# Varying a nanobody against a ferritin/DPS domain protein

The target is a ferritin/DPS domain-containing protein from the Patescibacteria group. Its binding site is mostly helical, mixing leucines and a tryptophan with polar and charged side chains.

Target sequence: MKNVNYNLIKMLHNTLDDEWRIHKFYIKDAKSGCKECAKIMERICMDLERHLRMLTKELQSHAKKGLK

Starting nanobody: DVQLVESGGGSVQAGGSLRLSCAASGKTDRIALMGWFRQAPGKEREGVAAGVMRVDLKYYADSVKGRFTVSLDNAENTVYLQMNSLKPEDTALYYCAAARKLDVDLLDESVYNYWGQGTQVTVSS

In silico complex, binder last:
């Protein structure tokens, strides 16, 4: 079993889920009472997008050899 | 809460091409993975190809690598399967499927929550 591949897939899924929650709920919630929180959430979302690109690129390479 | 509708099946001569489409409707915003499975008569259903939503990560069964391409339209929640260089062995009922979670085996059917009714692909020699 390739534990590294499992870990990368887990990180990808969790990062996608966090990005979804930020877009769906957290920015909206923060704007209602905390402008600085909204700025922080938007900045975190940008960082998560970069993390998604890094994870995806590495997983694309691993997928050529098989993930399991 | 999620419905999947396949289209694009049909009959073709060996060496030909077909393009399958699958549109997802309903509560689609939590779909993480879409994929294609197939079942030939008398055989168990097997994974063909899958793609992760919102990122460019795709996985293929060895039997179709280089011949089949999965692609996703995240805005329309639609997955496609371009099938080139078709062989009689590709004859099967092709199912679209969707999952809310990722697993390291992207072609493990037990991960998939939602299934279409299938579209027939027949490849004659």
């Amino acid at each position: 079993m390739k534990n590294v591949n499992y870990n990368l897939i887990k990180m990808l899924h969790n990062t996608l889920d966090d990005e979804w929650r930020i877009h769906k709920f957290y920015i909206k919630d923060a704007k209602s009472g905390c402008k600085e929180c909204a700025k922080i959430m938007e900045r975190i979302c940008m960082d998560l997008e970069r993390h998604l690109r890094m994870l995806t690129k590495e997983l694309q390479s691993h997928a050529k050899k098989g993930l399991k | 809460d999620v419905q999947l509708v396949e289209s694009g099946g049909g009959s073709v001569q060996a060496g030909g091409s077909l393009r399958l489409s699958c549109a997802a409707s309903g509560k689609t915003d939590r779909i993480a993975l879409m994929g294609w499975f197939r079942q030939a008569p008398g055989k168990e259903r097997e994974g063909v190809a899958a793609g992760v939503m919102r990122v460019d990560l795709k996985y293929y069964a060895d039997s179709v690598k280089g011949r089949f391409t999965v692609s996703l339209d995240n805005a329309e929640n639609t997955v496609y399967l371009q099938m080139n260089s078709l062989k009689p062995e590709d004859t099967a009922l092709y199912y679209c499927a969707a999952a809310r979670k990722l697993d390291v085996d992207l072609l493990d059917e037990s991960v998939y929550n939602y299934w279409g009714q299938g579209t027939q692909v027949t490849v004659s020699s």

Structures and binding changes alike come from a computational model that assesses predicted interfaces, not from measurement. Residues are numbered sequentially along each chain, not by an antibody scheme. All mutations are in the binder, and each variant is compared with the parent sequence, the best design so far, which changes only when a variant beats it.

1. D29N/R54K/D56G/D105S alters all three binding loops. Binder D29 and D105 form salt bridges with target K24 and K68, while R54 hydrogen-bonds to the target's L16 backbone and D56 to its Q60. Should these mutations be adopted, the target is predicted to be held far more weakly. No reliable pose emerges; losing several polar links together may be responsible.

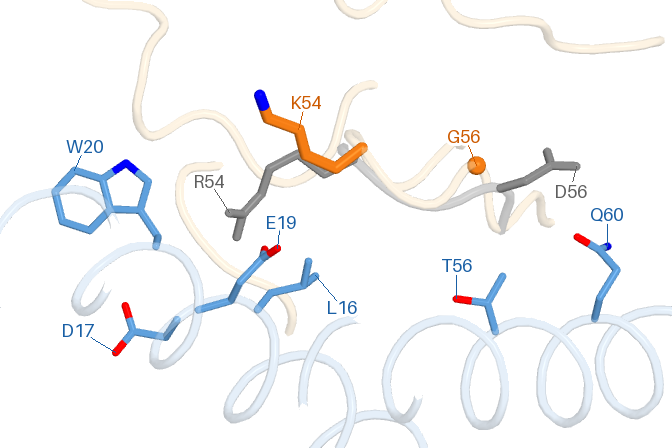
R54K and D56G near target L16, E19 and Q60, with old side chains gray, new ones orange and target residues blue. Here and below, any dashes link polar atoms that lie close in one sampled model; some don't hold up in repeat predictions, and the text doesn't count them.

2. R54E/D56N/L57F/R100L revisits R54 and D56, along with L57, which rests on target L59 and Q60, and R100, which grazes target H13. Adding these mutations should make predicted binding much weaker. The model cannot place this variant confidently, but reversing the charge at binder position 54 could repel the nearby target E19.

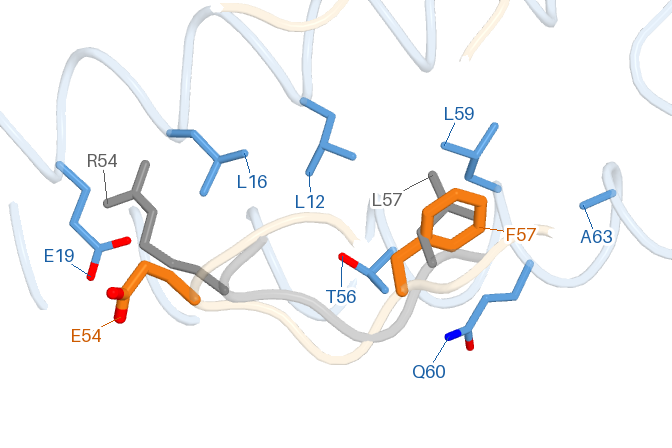
L57F and R54E near target L16, E19, L59 and Q60.

3. D105S/L106F changes neighbours in CDR3: D105 pairs with target K68, and L106 lies against target L67. The computed verdict is beneficial, and this becomes the parent sequence. S105 has no lasting contact, but F106 reaches target I9 as well as L67. Binder L102 and V104 also gain target I9, suggesting that broader hydrophobic packing outweighs the lost salt bridge.

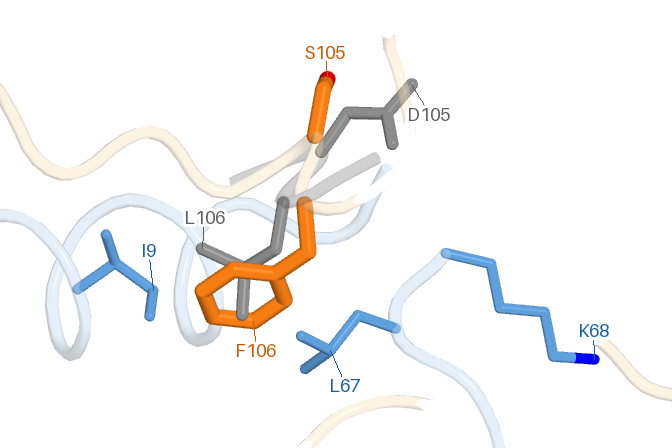
L106F and D105S beside target I9, L67 and K68.

4. D29Y/M53F/K58G/K101Y replaces D29, which engages target W20 and K24, and K101, which leans on target H13. M53 and K58 only brush target L16 and A63. The set may render the binder far less potent, by prediction, than the parent sequence. Its pose is unresolved, and the lost salt bridge or the added aromatic bulk could contribute.

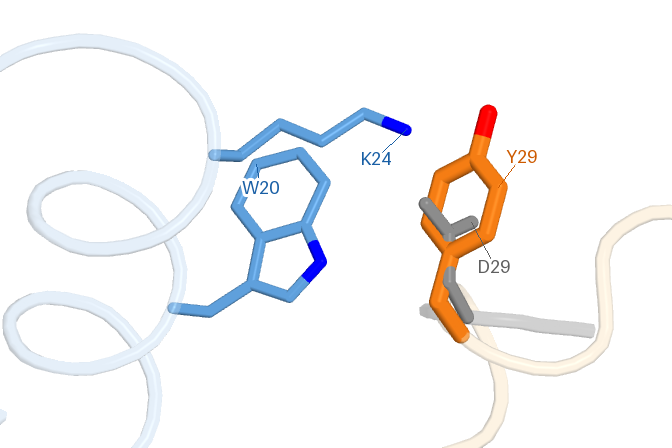
D29Y, overlaid on the earlier pose, with target W20 and K24.

5. Y59N/V104P changes Y59, which covers target A63, G66 and L67, and V104, which meets target M1, Y6, I9 and L67. If the pair is adopted, the target is expected to be held more weakly. N59 only skims its partners, P104 loses target L67, and binder D29 loses its backbone hydrogen bond to target W20. Thinner packing around the target's L67 is a plausible cause.

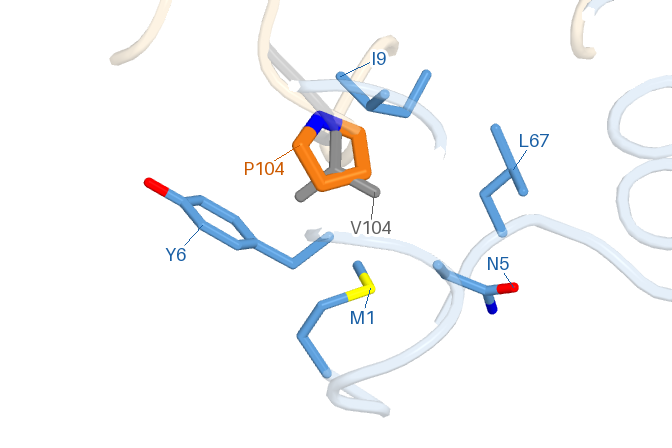
V104P beside target M1, Y6, I9 and L67.

6. L57M/F106H exchanges the leucine against target L59 and Q60 and the phenylalanine against target I9 and L67. Adding both should make modelled binding much weaker. There is no dependable pose, though polar histidine probably suits this greasy patch poorly, and flexible methionine may cost more to hold still.

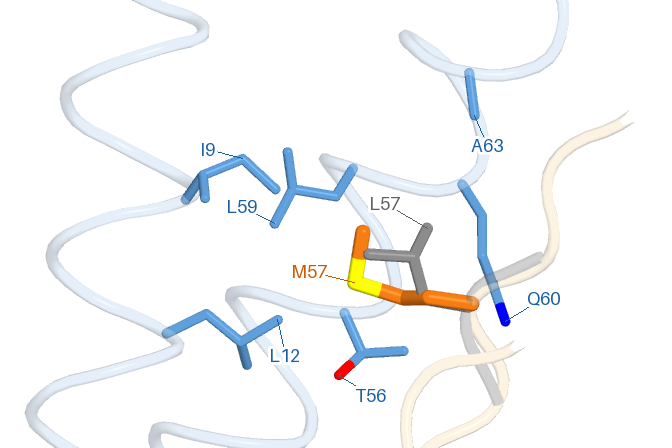
L57M, overlaid on the earlier pose, with target L59, Q60 and A63.

7. In M53I/L57F/D103E/V104L, M53 and D103 lightly touch target L16 and I9, L57 meets target L59 and Q60, and V104 sits among target M1, Y6, I9 and L67. The variant is predicted to be strongly detrimental. F57 adds target A63 and L104 adds target N5, while other contacts are gained and lost nearby. These exchanges do not explain so large a drop.

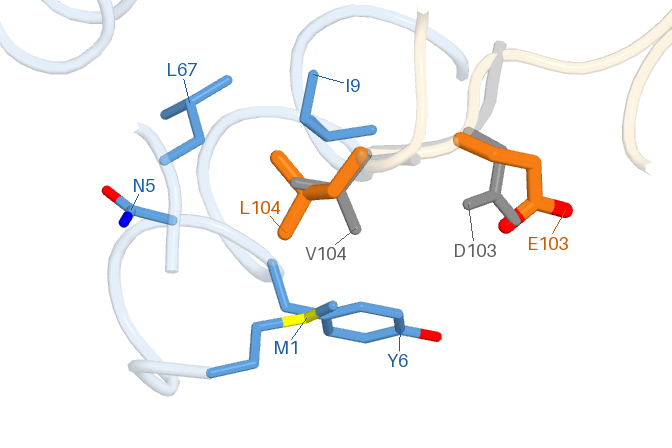
V104L and D103E near target M1, N5, Y6 and I9.

8. M53S/F106V shrinks M53, at the edge of target L16, and F106, which spans target I9 and L67. The pair is expected to leave the binder much less potent than the parent sequence. No trustworthy pose results, but valine may be too short to fill the space that leucine or phenylalanine occupies.

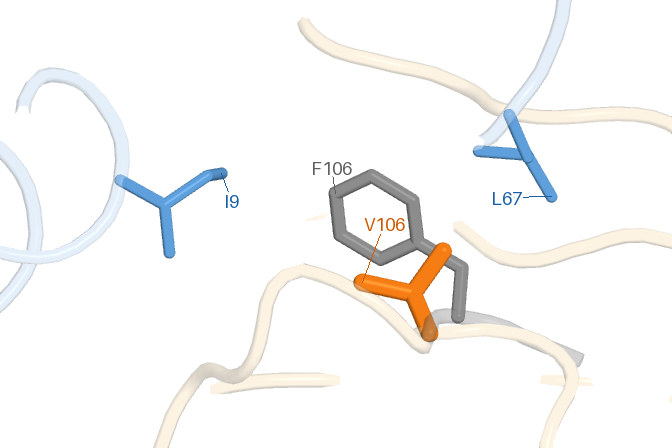
F106V beside target I9 and L67.

9. R30N/V52T/L57E/Y59E replaces R30, which pairs with target D17 and lies on its W20, and V52, which skims target L16. Binder L57 and Y59 cover the target's L59, Q60, A63, G66 and L67. With these adopted, the predicted hold is far weaker. The placement is uncertain; pressing carboxylates against largely nonpolar surface while removing a salt bridge is probably costly.

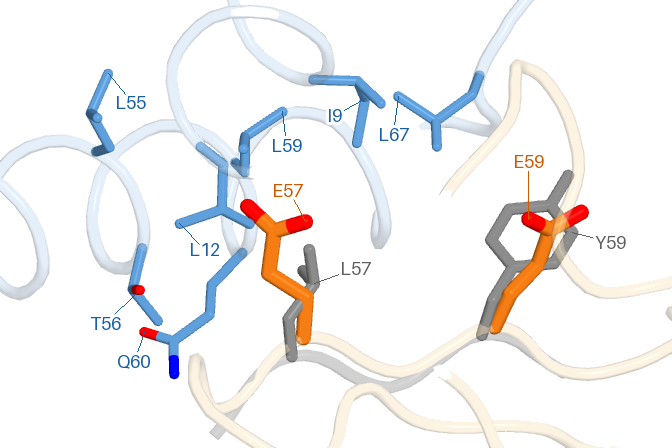
L57E and Y59E, overlaid on the earlier pose, with target L59, Q60 and L67.

10. R54Y/L102F puts rings in place of R54, which contacts target L16 and now pairs with target E19, and L102, which nestles against target I9, L12 and H13. Adding them should greatly weaken computed binding. Without a settled pose, a lost charge pair and crowding remain tentative explanations.

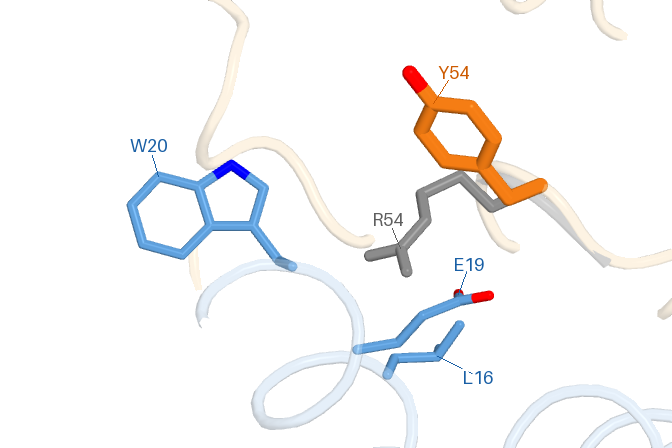
R54Y, overlaid on the earlier pose, with target L16, E19 and W20.

11. A32L/L57F/K58R enlarges A32, which has no stable contact, L57, which meets target L59 and Q60, and K58, which grazes target A63. The modelled verdict is beneficial, and all three enter the parent sequence. L32 reaches target H13 and L16, F57 adds target A63, and R58 takes over from binder D56 in making a backbone hydrogen bond to target Q60. Filling unused space probably helps, although no mutation is isolated and L57F also appeared in much poorer variants.

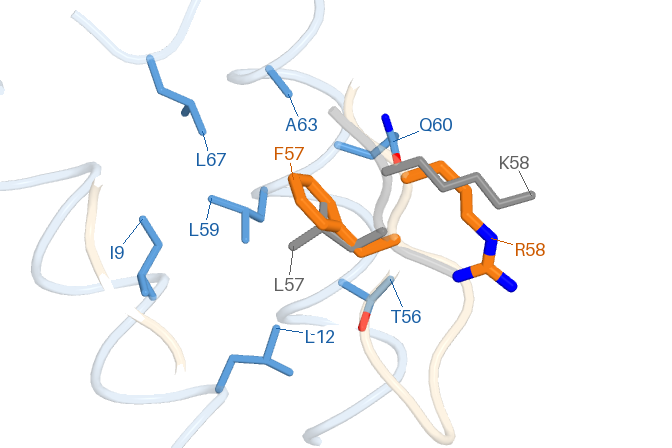
L57F and K58R near target L59, Q60 and A63.

12. A99G/R100L/K101E/V111A changes CDR3, where R100 and K101 now only brush target H13, and A99 and V111 make no persistent contact. The set is predicted to render the binder more potent, and it becomes the parent sequence. E101 settles against target H13, L100 stays peripheral, and binder Y59 gains a hydrogen bond to the target's L67 backbone. Less positive charge may suit the surface around target K10 and H13.

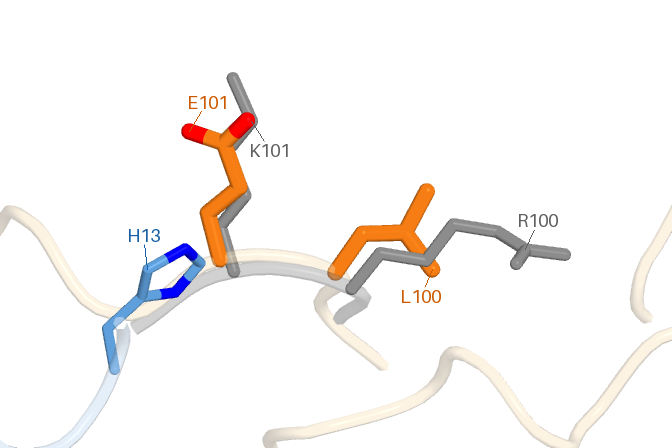
K101E and R100L beside target H13.

13. R54K/F57Y/E101N/L102Q alters R54 at target L16 and E19, F57 at target L59, Q60 and A63, and E101 at target H13. L102 touches target L12 and H13, with a backbone hydrogen bond to the latter. Should these be adopted, the modelled grip will be far weaker. No clear pose is found. Glutamine sacrifices hydrophobic surface, and lysine may not reproduce arginine's hydrogen bonding.

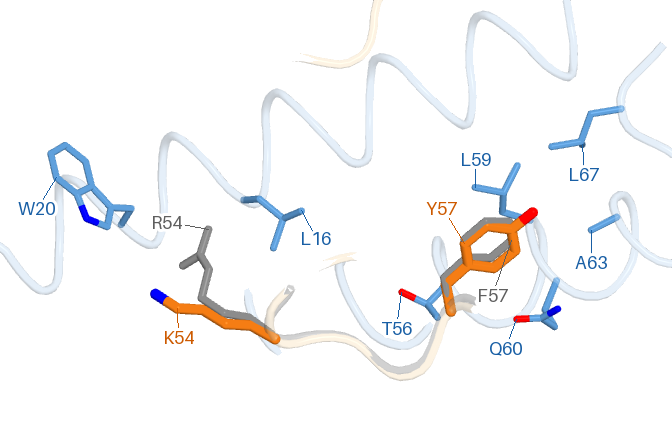
F57Y and R54K, overlaid on the earlier pose, with target L16, W20, L59 and Q60.

14. R54I/L102R makes the charged partner of target E19 hydrophobic and the hydrophobic partner of target L12 charged. Adding the pair should make predicted binding much weaker. The geometry is undetermined, but isoleucine cannot form a salt bridge, and arginine is probably hard to bury against leucine.

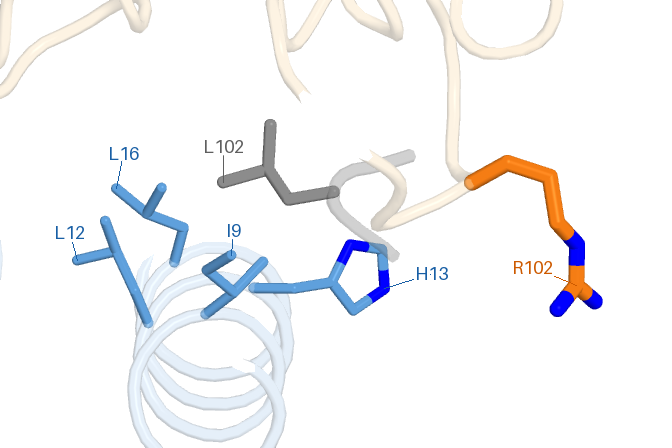
L102R, overlaid on the earlier pose, with target I9, L12, H13 and L16.

15. V55T/R58S changes V55, now against target L52 and T56, and R58, whose backbone bonds to target Q60. The computed verdict is detrimental. S58 keeps that bond, whereas T55 loses target L52. Threonine resembles valine in shape but swaps a methyl for a hydroxyl, so reduced hydrophobic contact is a reasonable inference, though R58S may contribute.

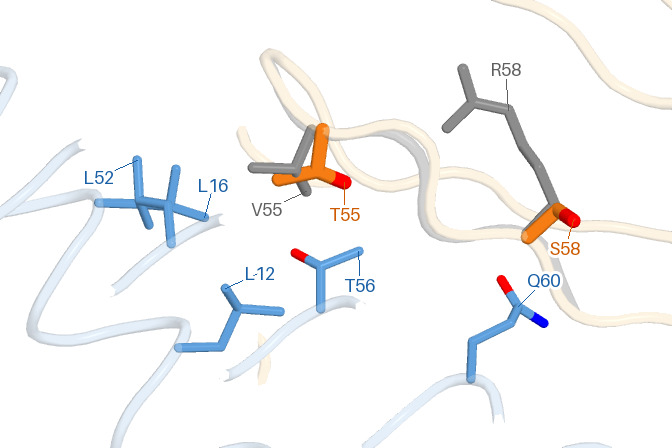
V55T and R58S near target L52, T56 and Q60.

16. R54S/D56S/E101D/L102S shortens R54 at target L16 and E19, E101 at target H13, and L102 at target L12 and H13, plus D56, now marginal at target T56 and Q60. This may render the binder far less potent, according to the model. No convincing pose appears, perhaps because the shorter side chains cannot reach their partners.

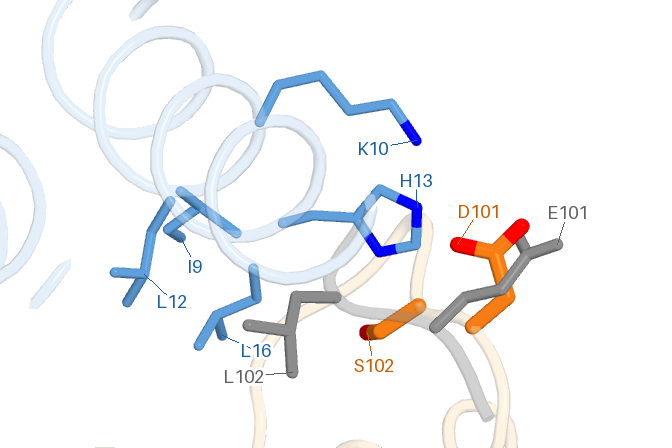
L102S and E101D, overlaid on the earlier pose, with target K10, L12 and H13.

17. D29N/R30Q/R54G/R58M neutralizes the binder's partners for target K24, D17 and E19, along with R58 beside target Q60. If these are adopted, the target is expected to be held far more weakly. The model finds no firm arrangement, and the removal of the salt bridges is the likeliest reason.

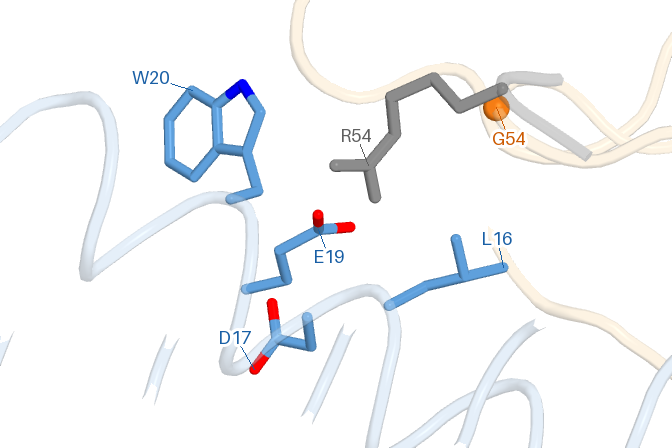
R54G near target L16, D17, E19 and W20.

18. V55L/R58T lengthens the valine against target L52 and T56 and replaces the arginine bonded to target Q60. Adding both should make computed binding much weaker. L55 meets target L16 and L52, T58 loses steady contact, and binder D56 regains its backbone bond to target Q60. Binder R54 loses both its hydrogen bond and its packing with target L16, suggesting that the larger leucine displaces it.

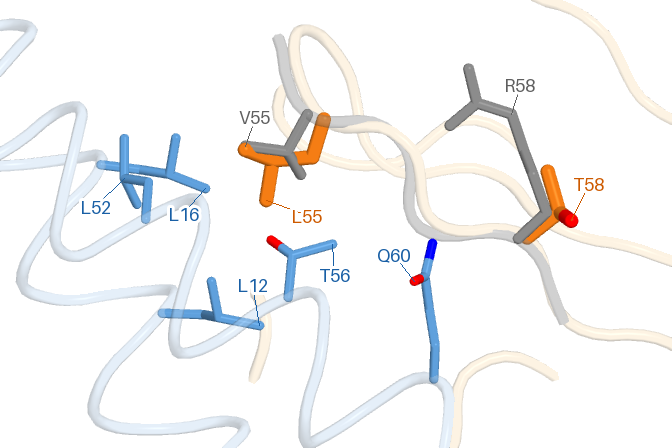
V55L and R58T near target L16, L52, T56 and Q60.

The best design is variant 12, carrying A32L/L57F/K58R/A99G/R100L/K101E/D105S/L106F/V111A. It is predicted to bind far better than the starting nanobody, with moderate confidence in the modelled interface.

Final nanobody: DVQLVESGGGSVQAGGSLRLSCAASGKTDRILLMGWFRQAPGKEREGVAAGVMRVDFRYYADSVKGRFTVSLDNAENTVYLQMNSLKPEDTALYYCAAGLELDVSFLDESAYNYWGQGTQVTVSS

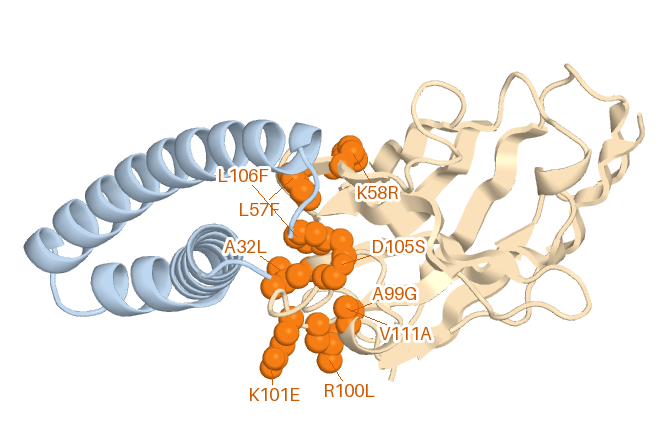
The final complex, with the target pale blue, the binder pale orange and side chains that differ from the start as orange spheres.

The predictions favor a binder that covers the target's nonpolar surface with well-fitted hydrophobic side chains. Binder L32 and L102 cover target L12, H13 and L16, and a compact V55 meets target L52 and T56. Aromatic F57, Y59 and F106 spread over target I9, L59, A63 and L67.

They also favor complementary charges beside that surface, with binder D29, R30 and R54 facing target K24, D17 and E19. Binder R58 adds a backbone bond to target Q60, and E101 lies against target H13 in a less positive CDR3.

The changes to avoid are replacing binder R54 or L102, giving up the CDR1 salt bridges, putting small or polar residues at the hydrophobic positions, and enlarging V55. Every variant combines several mutations, so these preferences for individual positions remain inferences.